The target is a Streptomyces anti-sigma factor antagonist, possibly just one domain of it: MSGALRVHIVEERGRLAVVAAAGDLDMSTAGDFHNAATGLIAEHPDLVVDLAGVEFCDSSGFNALLRVQRRVHEAGGRFALAAAPEPVARLLTLAGGGDDLFALYRGWEQGAEALSR

The starting binder is an antibody Fv with a heavy chain (HC) and a light chain (LC): VH: EVQLLESGPGLVKPSQTLSLTCTVSGGSISSSNVAWSWIRQHPGKGLEWIGYISYKGSTYYNPSLKSRVAMSVDTSKNQFSLTLSSVTAADTAVYYCARYAFGLFGFDIWGQGTLVTVSS VL: DIQMTQSPSSLSASVGDRVTIACRASQSFGSILNWYQQKPGKAPKLLIYALSNLQSGVPSRFSGSGSGTDFTLTISSVRPEDFATYFCQQITPDGITFGQGTKVDIK

The site spans helical stretches around target Phe62 and Leu91, plus nearby loops, including Gly97 to Leu101. Residues are numbered sequentially along each chain, and binder residues are marked HC or LC. All structures and binding effects here are computed estimates, not measurements. Each variant is built on, and compared with, the baseline, the best design so far.

Q: Is LC T92V predicted to compromise binding relative to the starting design?

A: Yes, severely. LC Thr92, in CDR-L3, only grazes target Leu91 and Leu94, yet the valine variant cannot be placed reliably on the target. Those faint contacts do not explain so large a loss.

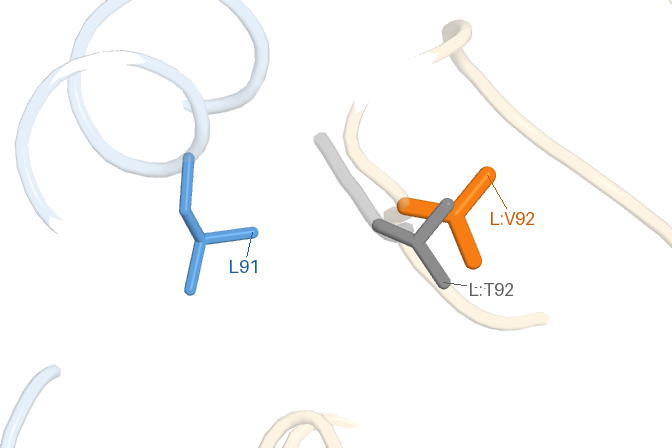
LC T92V is laid onto the baseline pose near target Leu91, with the old side chain gray, the new one orange and the target blue. Throughout, dashed lines are the polar contacts of just the one model drawn; only those that persist from model to model count as bonds in the text.

Q: After LC I91G, how well is this binder expected to bind?

A: Probably far less well. LC Ile91, in CDR-L3, rests against target Leu91, Leu94 and Ala95. With glycine, no convincing complex emerges, plausibly because this hydrophobic patch loses its partner.

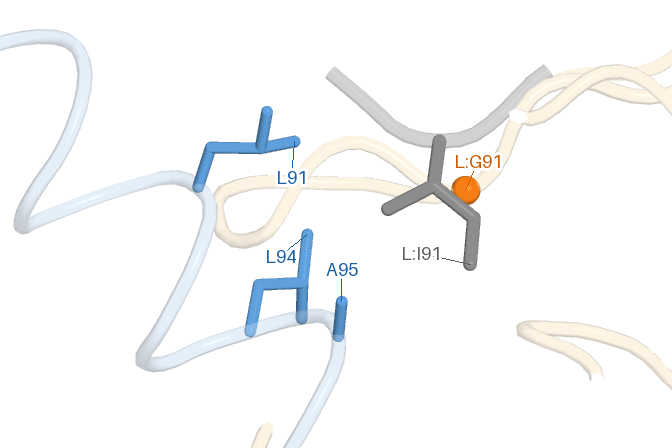
LC I91G is laid onto the baseline pose beside target Leu91, Leu94 and Ala95.

Q: What is the predicted verdict on LC I32Y: a help, a hindrance, or neither?

A: A major hindrance. LC Ile32, in CDR-L1, sits against target Ser59 and Phe62, and tyrosine leaves the binding position uncertain. The ring may be too bulky for this space.

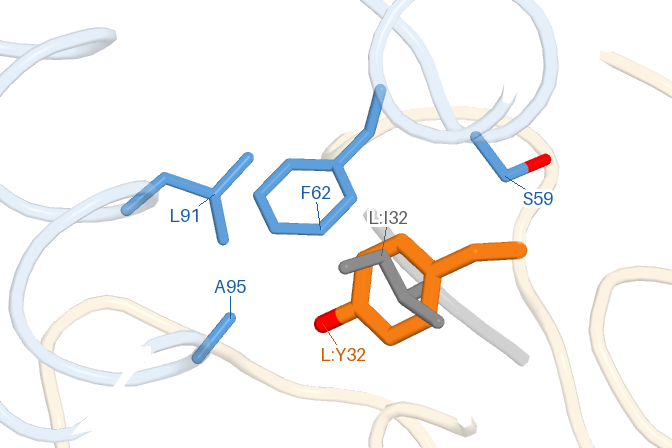
LC I32Y is laid onto the baseline pose near target Ser59, Phe62, Leu91 and Ala95.

Q: Does LC G30A hurt predicted binding?

A: No, it helps. LC Gly30, in CDR-L1, merely brushes target Phe56 to Asp58 and Leu91. Alanine contacts target Pro87 and forms a backbone-to-backbone hydrogen bond with target Cys57, while the LC Leu33 backbone gains one to target Ser59. The methyl group may both fill space and steady the loop. This variant becomes the baseline.

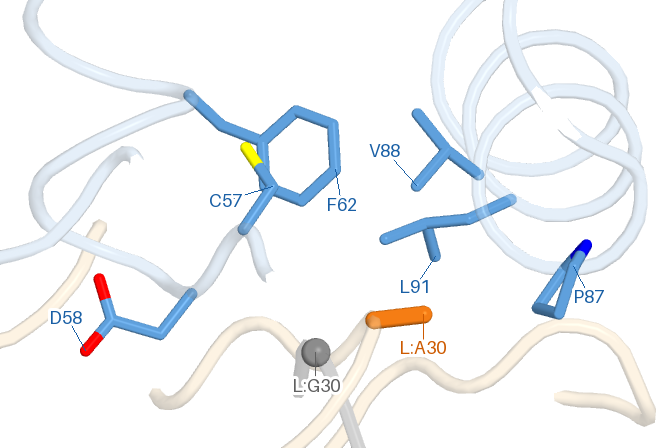
LC G30A is shown with target Cys57, Pro87 and Leu91.

Q: True or false: HC F105V changes predicted binding very little.

A: False; it improves greatly. HC Phe105, in CDR-H3, touches target Phe62, Leu66, Ala95 and Leu101, and valine keeps only Ala95. Elsewhere, HC Phe102 trades target Leu101 for Ala95, LC Phe29 reaches target Cys57, and LC Ala30 reaches target Leu91, although two hydrogen bonds to target Ser59 disappear. The smaller side chain may let the surrounding loops settle better. The replacement is kept.

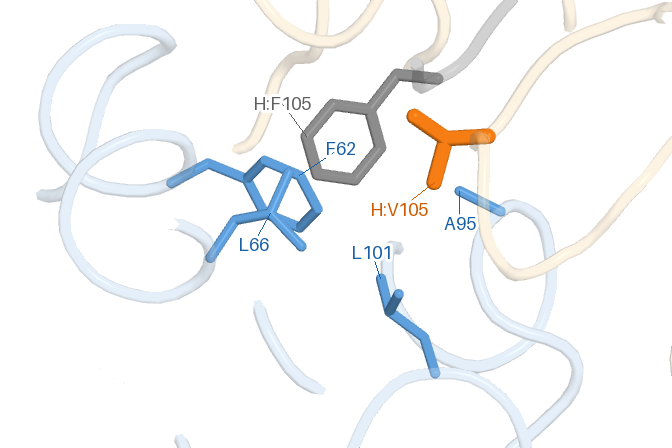
HC F105V is shown with target Phe62, Leu66, Ala95 and Leu101.

Q: Is HC S54N+S58I+Y60F+F102K expected to compromise binding?

A: No, it is an improvement. In CDR-H2, where neither serine had a steady contact, HC Asn54 skims target Gly97 and Gly98, and HC Ile58 lies against Gly98. HC Phe60 retains the tyrosine's contact with target Leu94 and adds Thr93. In CDR-H3, HC Lys102 keeps target Gly96 and Asp100, exchanges Ala95 and Gly97 for Leu101, and hydrogen-bonds to the Asp100 backbone.

HC Ala35, Tyr52 and Tyr100 also close onto target Gly97, while LC Ile91 loses target Ala95. Glycines leave their backbone accessible, so closer coverage of this loop may explain the gain, but no single replacement can be credited. All four enter the baseline.

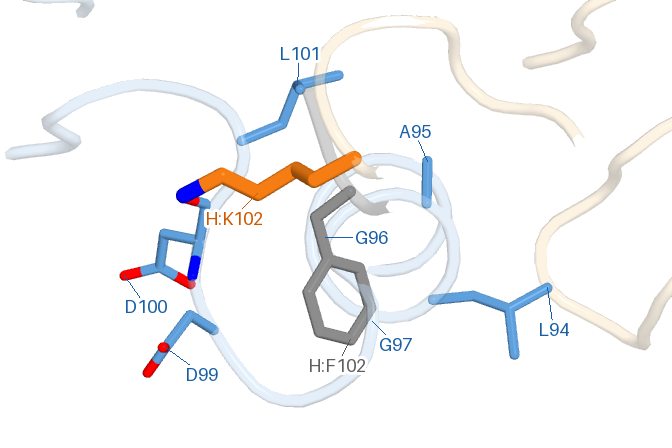
HC F102K is shown with target Gly96, Asp100 and Leu101.

Q: After HC K102V, how well is the binder expected to bind?

A: Probably about as well as before. Valine still meets target Gly96 and Leu101 but loses lysine's contact and hydrogen bond with Asp100. Neither that bond nor the positive charge seems essential. The baseline keeps lysine.

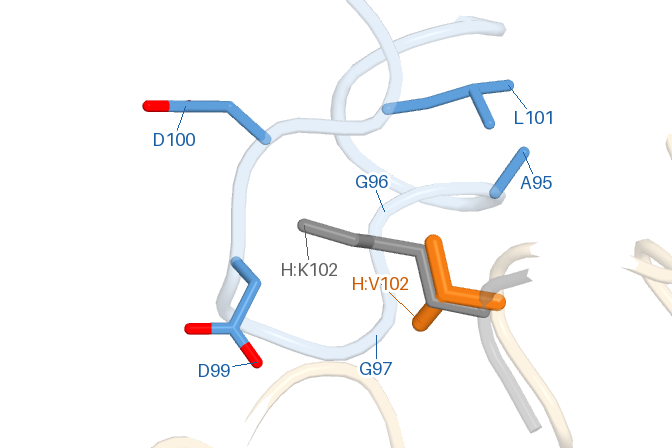
HC K102V is shown with target Gly96, Asp100 and Leu101.

Q: Is HC F60I + LC I32W+S52Y+P93Y a predicted help, a hindrance, or neither?

A: A major hindrance, and the binder shifts position. HC Ile60 holds target Leu94 but loses Thr93. LC Trp32 keeps target Phe62 and swaps Leu91 for Ser59. LC Tyr52, in CDR-L2, touches target Met27 in place of serine's hydrogen bonds to Asn63 and Arg67. LC Tyr93 retains target Pro87 but loses proline's contacts with Arg90 and Leu91. Three new aromatic side chains may crowd the interface, though their effects cannot be separated.

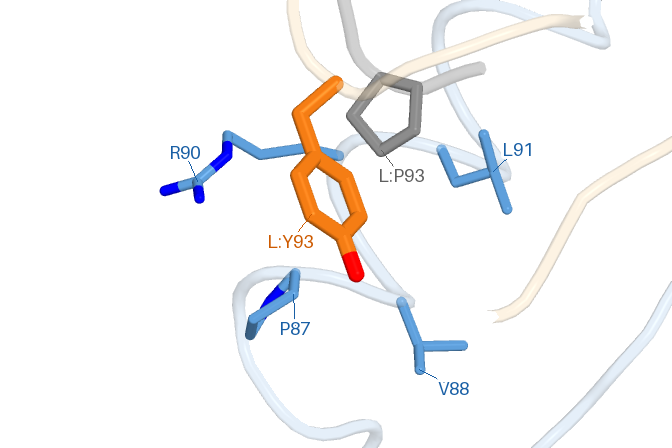
LC P93Y is shown with target Pro87, Val88, Arg90 and Leu91.

Q: Does HC V34Y+N54S + LC Y49Q+A50L hurt predicted binding?

A: Yes, badly. HC Tyr34 loses valine's faint contact with target Gly97, and HC Ser54 grazes Gly97 but no longer Gly98. LC Gln49 drops tyrosine's hydrogen bond to target Arg70. LC Leu50 presses on target Asn63, giving up alanine's backbone hydrogen bond to it and its contact with Phe62. LC Phe29 makes new contacts, but HC Ile58 leaves target Gly98. Looser contact with both helix and loop may be responsible, with no one replacement clearly to blame.

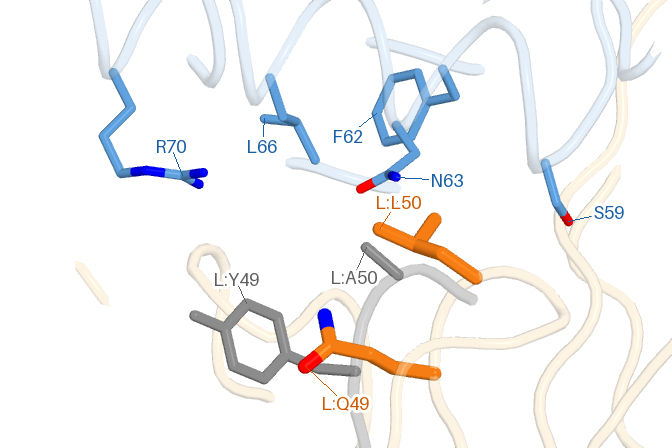
LC Y49Q+A50L is shown with target Phe62, Asn63 and Arg70.

Q: True or false: LC Y49E makes little difference to predicted binding.

A: False; it deteriorates. At this framework position, glutamate turns tyrosine's hydrogen bond with target Arg70 into a salt bridge, and the HC Gly103 backbone also bonds to Arg70. However, LC Ala50 loses target Phe62. The ring may support local packing that a charge pair cannot replace.

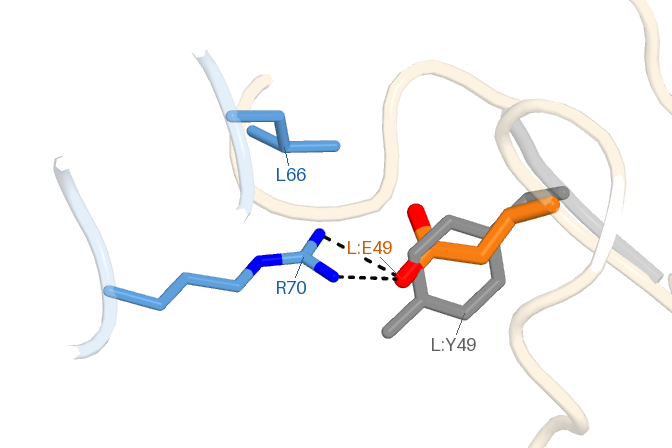
LC Y49E is shown with target Leu66 and Arg70.

Q: Is LC D94Q predicted to compromise binding?

A: No, it roughly matches the baseline. LC Asp94, in CDR-L3, forms a salt bridge with target Arg90, whereas glutamine has no lasting contact. Water may compete for these charges enough that pairing them adds little. Aspartate stays.

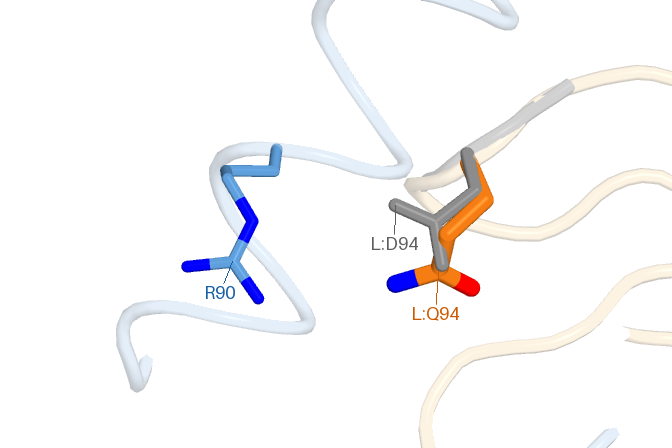
LC D94Q is shown with target Arg90.

Q: After LC T92V on the present baseline, how well is the binder expected to bind?

A: Probably about as well as before. Valine and threonine are similar in shape, and both just brush target Leu91 and Leu94. The same replacement was very costly in the starting design, so perhaps the improved interface is more tolerant. Threonine stays.

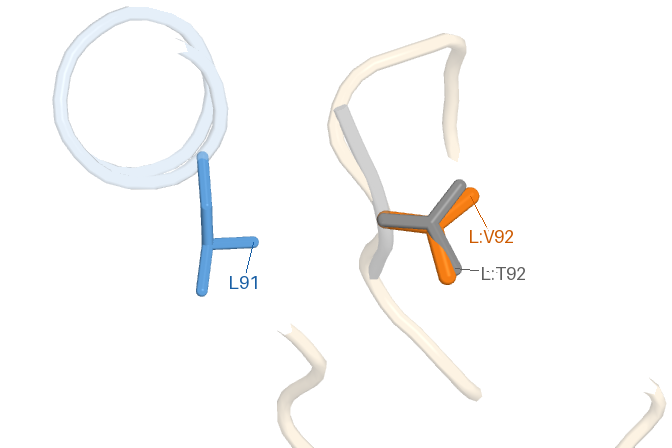
LC T92V is shown with target Leu91.

Q: What is the predicted verdict on LC S31H: a help, a hindrance, or neither?

A: A hindrance. LC Ser31, in CDR-L1, lightly touches target Asp58, Ser59, Phe62 and Leu91, while histidine leans firmly on Asp58 and Ser59. LC Leu33 regains its bond to target Ser59 and LC Ile91 regains target Ala95, but LC Ala30 loses target Leu91 and LC Ala50 its bond to target Asn63. The ring may nudge its neighbors out of more useful positions.

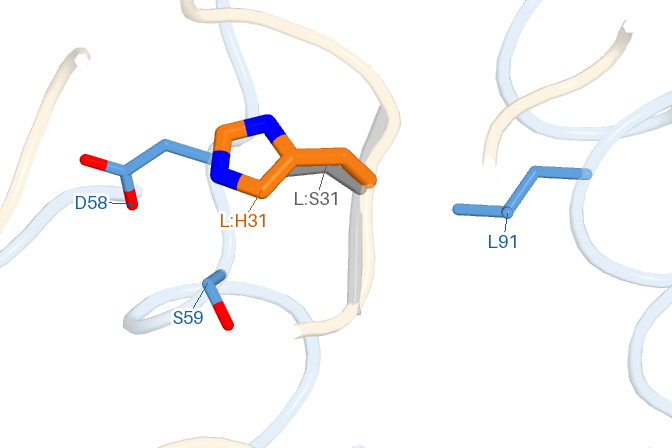
LC S31H is shown with target Asp58, Ser59 and Leu91.

Q: Does HC F60V + LC S28P+Y49F+I91P hurt predicted binding?

A: Yes, greatly, and no reliable complex is found. In the baseline, HC Phe60 covers target Thr93 and Leu94, LC Ser28 skims target Phe56 to Ser59, LC Tyr49 bonds to target Arg70, and LC Ile91 meets target Leu91 and Leu94. The variant shrinks hydrophobic side chains, removes a hydroxyl partner for the arginine and adds two prolines that could distort loops. Any of these might contribute.

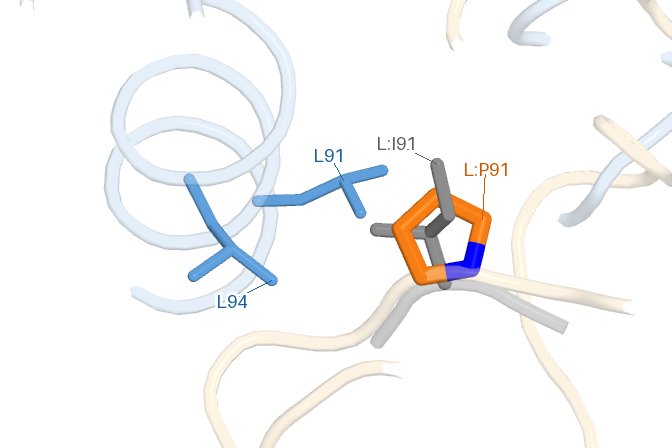
LC I91P is laid onto the baseline pose beside target Leu91 and Leu94.

Q: True or false: LC D94S changes predicted binding very little.

A: True. Like glutamine, serine gives up the salt bridge to target Arg90 and finds no steady contact, further suggesting that this pair is dispensable. The baseline is unchanged.

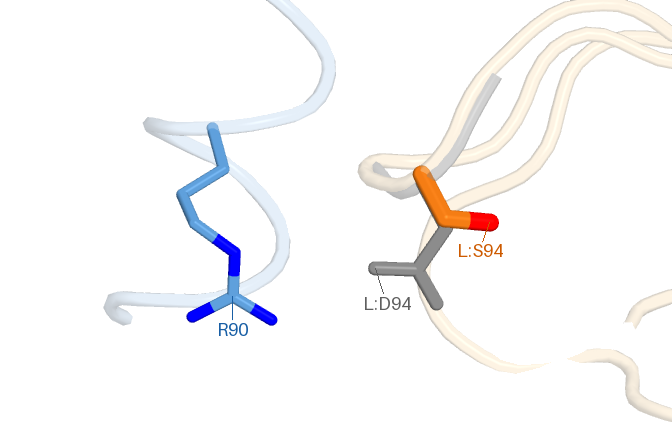
LC D94S is shown with target Arg90.

Q: Is HC N54L expected to compromise binding?

A: Yes. Where asparagine skims target Gly97 and Gly98, leucine sits against Gly97. HC Phe60 gains target Gly98 and HC Lys102 gains a salt bridge to target Asp99, but HC Ala35 and Tyr100 lose Gly97 and HC Ile58 loses Gly98. Leucine may disturb a close fit shared among several residues.

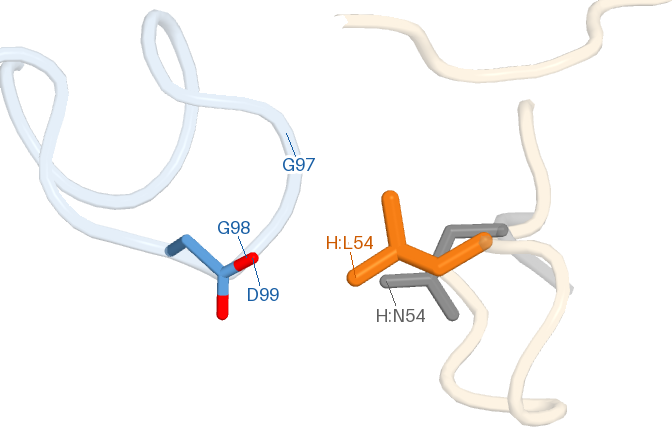
HC N54L is shown with target Gly97, Gly98 and Asp99.

The best design carries HC S54N+S58I+Y60F+F102K+F105V and LC G30A. It has a confidently modelled interface and is predicted to bind far better than the start: VH: EVQLLESGPGLVKPSQTLSLTCTVSGGSISSSNVAWSWIRQHPGKGLEWIGYINYKGITFYNPSLKSRVAMSVDTSKNQFSLTLSSVTAADTAVYYCARYAKGLVGFDIWGQGTLVTVSS VL: DIQMTQSPSSLSASVGDRVTIACRASQSFASILNWYQQKPGKAPKLLIYALSNLQSGVPSRFSGSGSGTDFTLTISSVRPEDFATYFCQQITPDGITFGQGTKVDIK

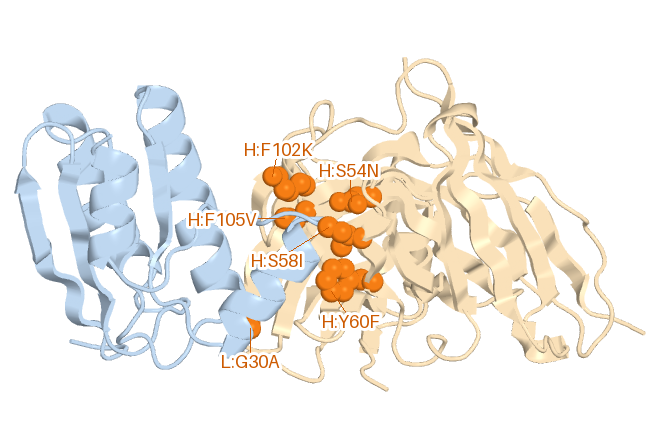
The whole final complex shows the target in pale blue, the binder in pale orange and the changed side chains as orange spheres.

For this target, the predictions favor compact hydrophobic side chains around its Phe62, Pro87, Leu91, Leu94 and Ala95: alanine at LC 30, isoleucine at LC 32 and 91, and valine at HC 105. They also favor close coverage of target Thr93 to Gly98, where HC Tyr52 and Tyr100 hydrogen-bond to the backbone and HC Ile58 and Phe60 add packing. HC 102 accepts lysine or valine against target Gly96 and Leu101.

On the polar side, the favored design has LC Tyr49 bonding to target Arg70, and LC Ala50, Ser52 and Asn53 bonding to Asn63, the last two also to Arg67. Salt bridges appear to offer little: the one to target Arg90 is dispensable, and variants that gain one to Arg70 or Asp99 fare worse. The predictions argue against rings at LC 31 and 32, glycine at LC 91, glutamate at LC 49 and leucine at HC 54, and generally against gaining one contact at the expense of its neighbors' fit.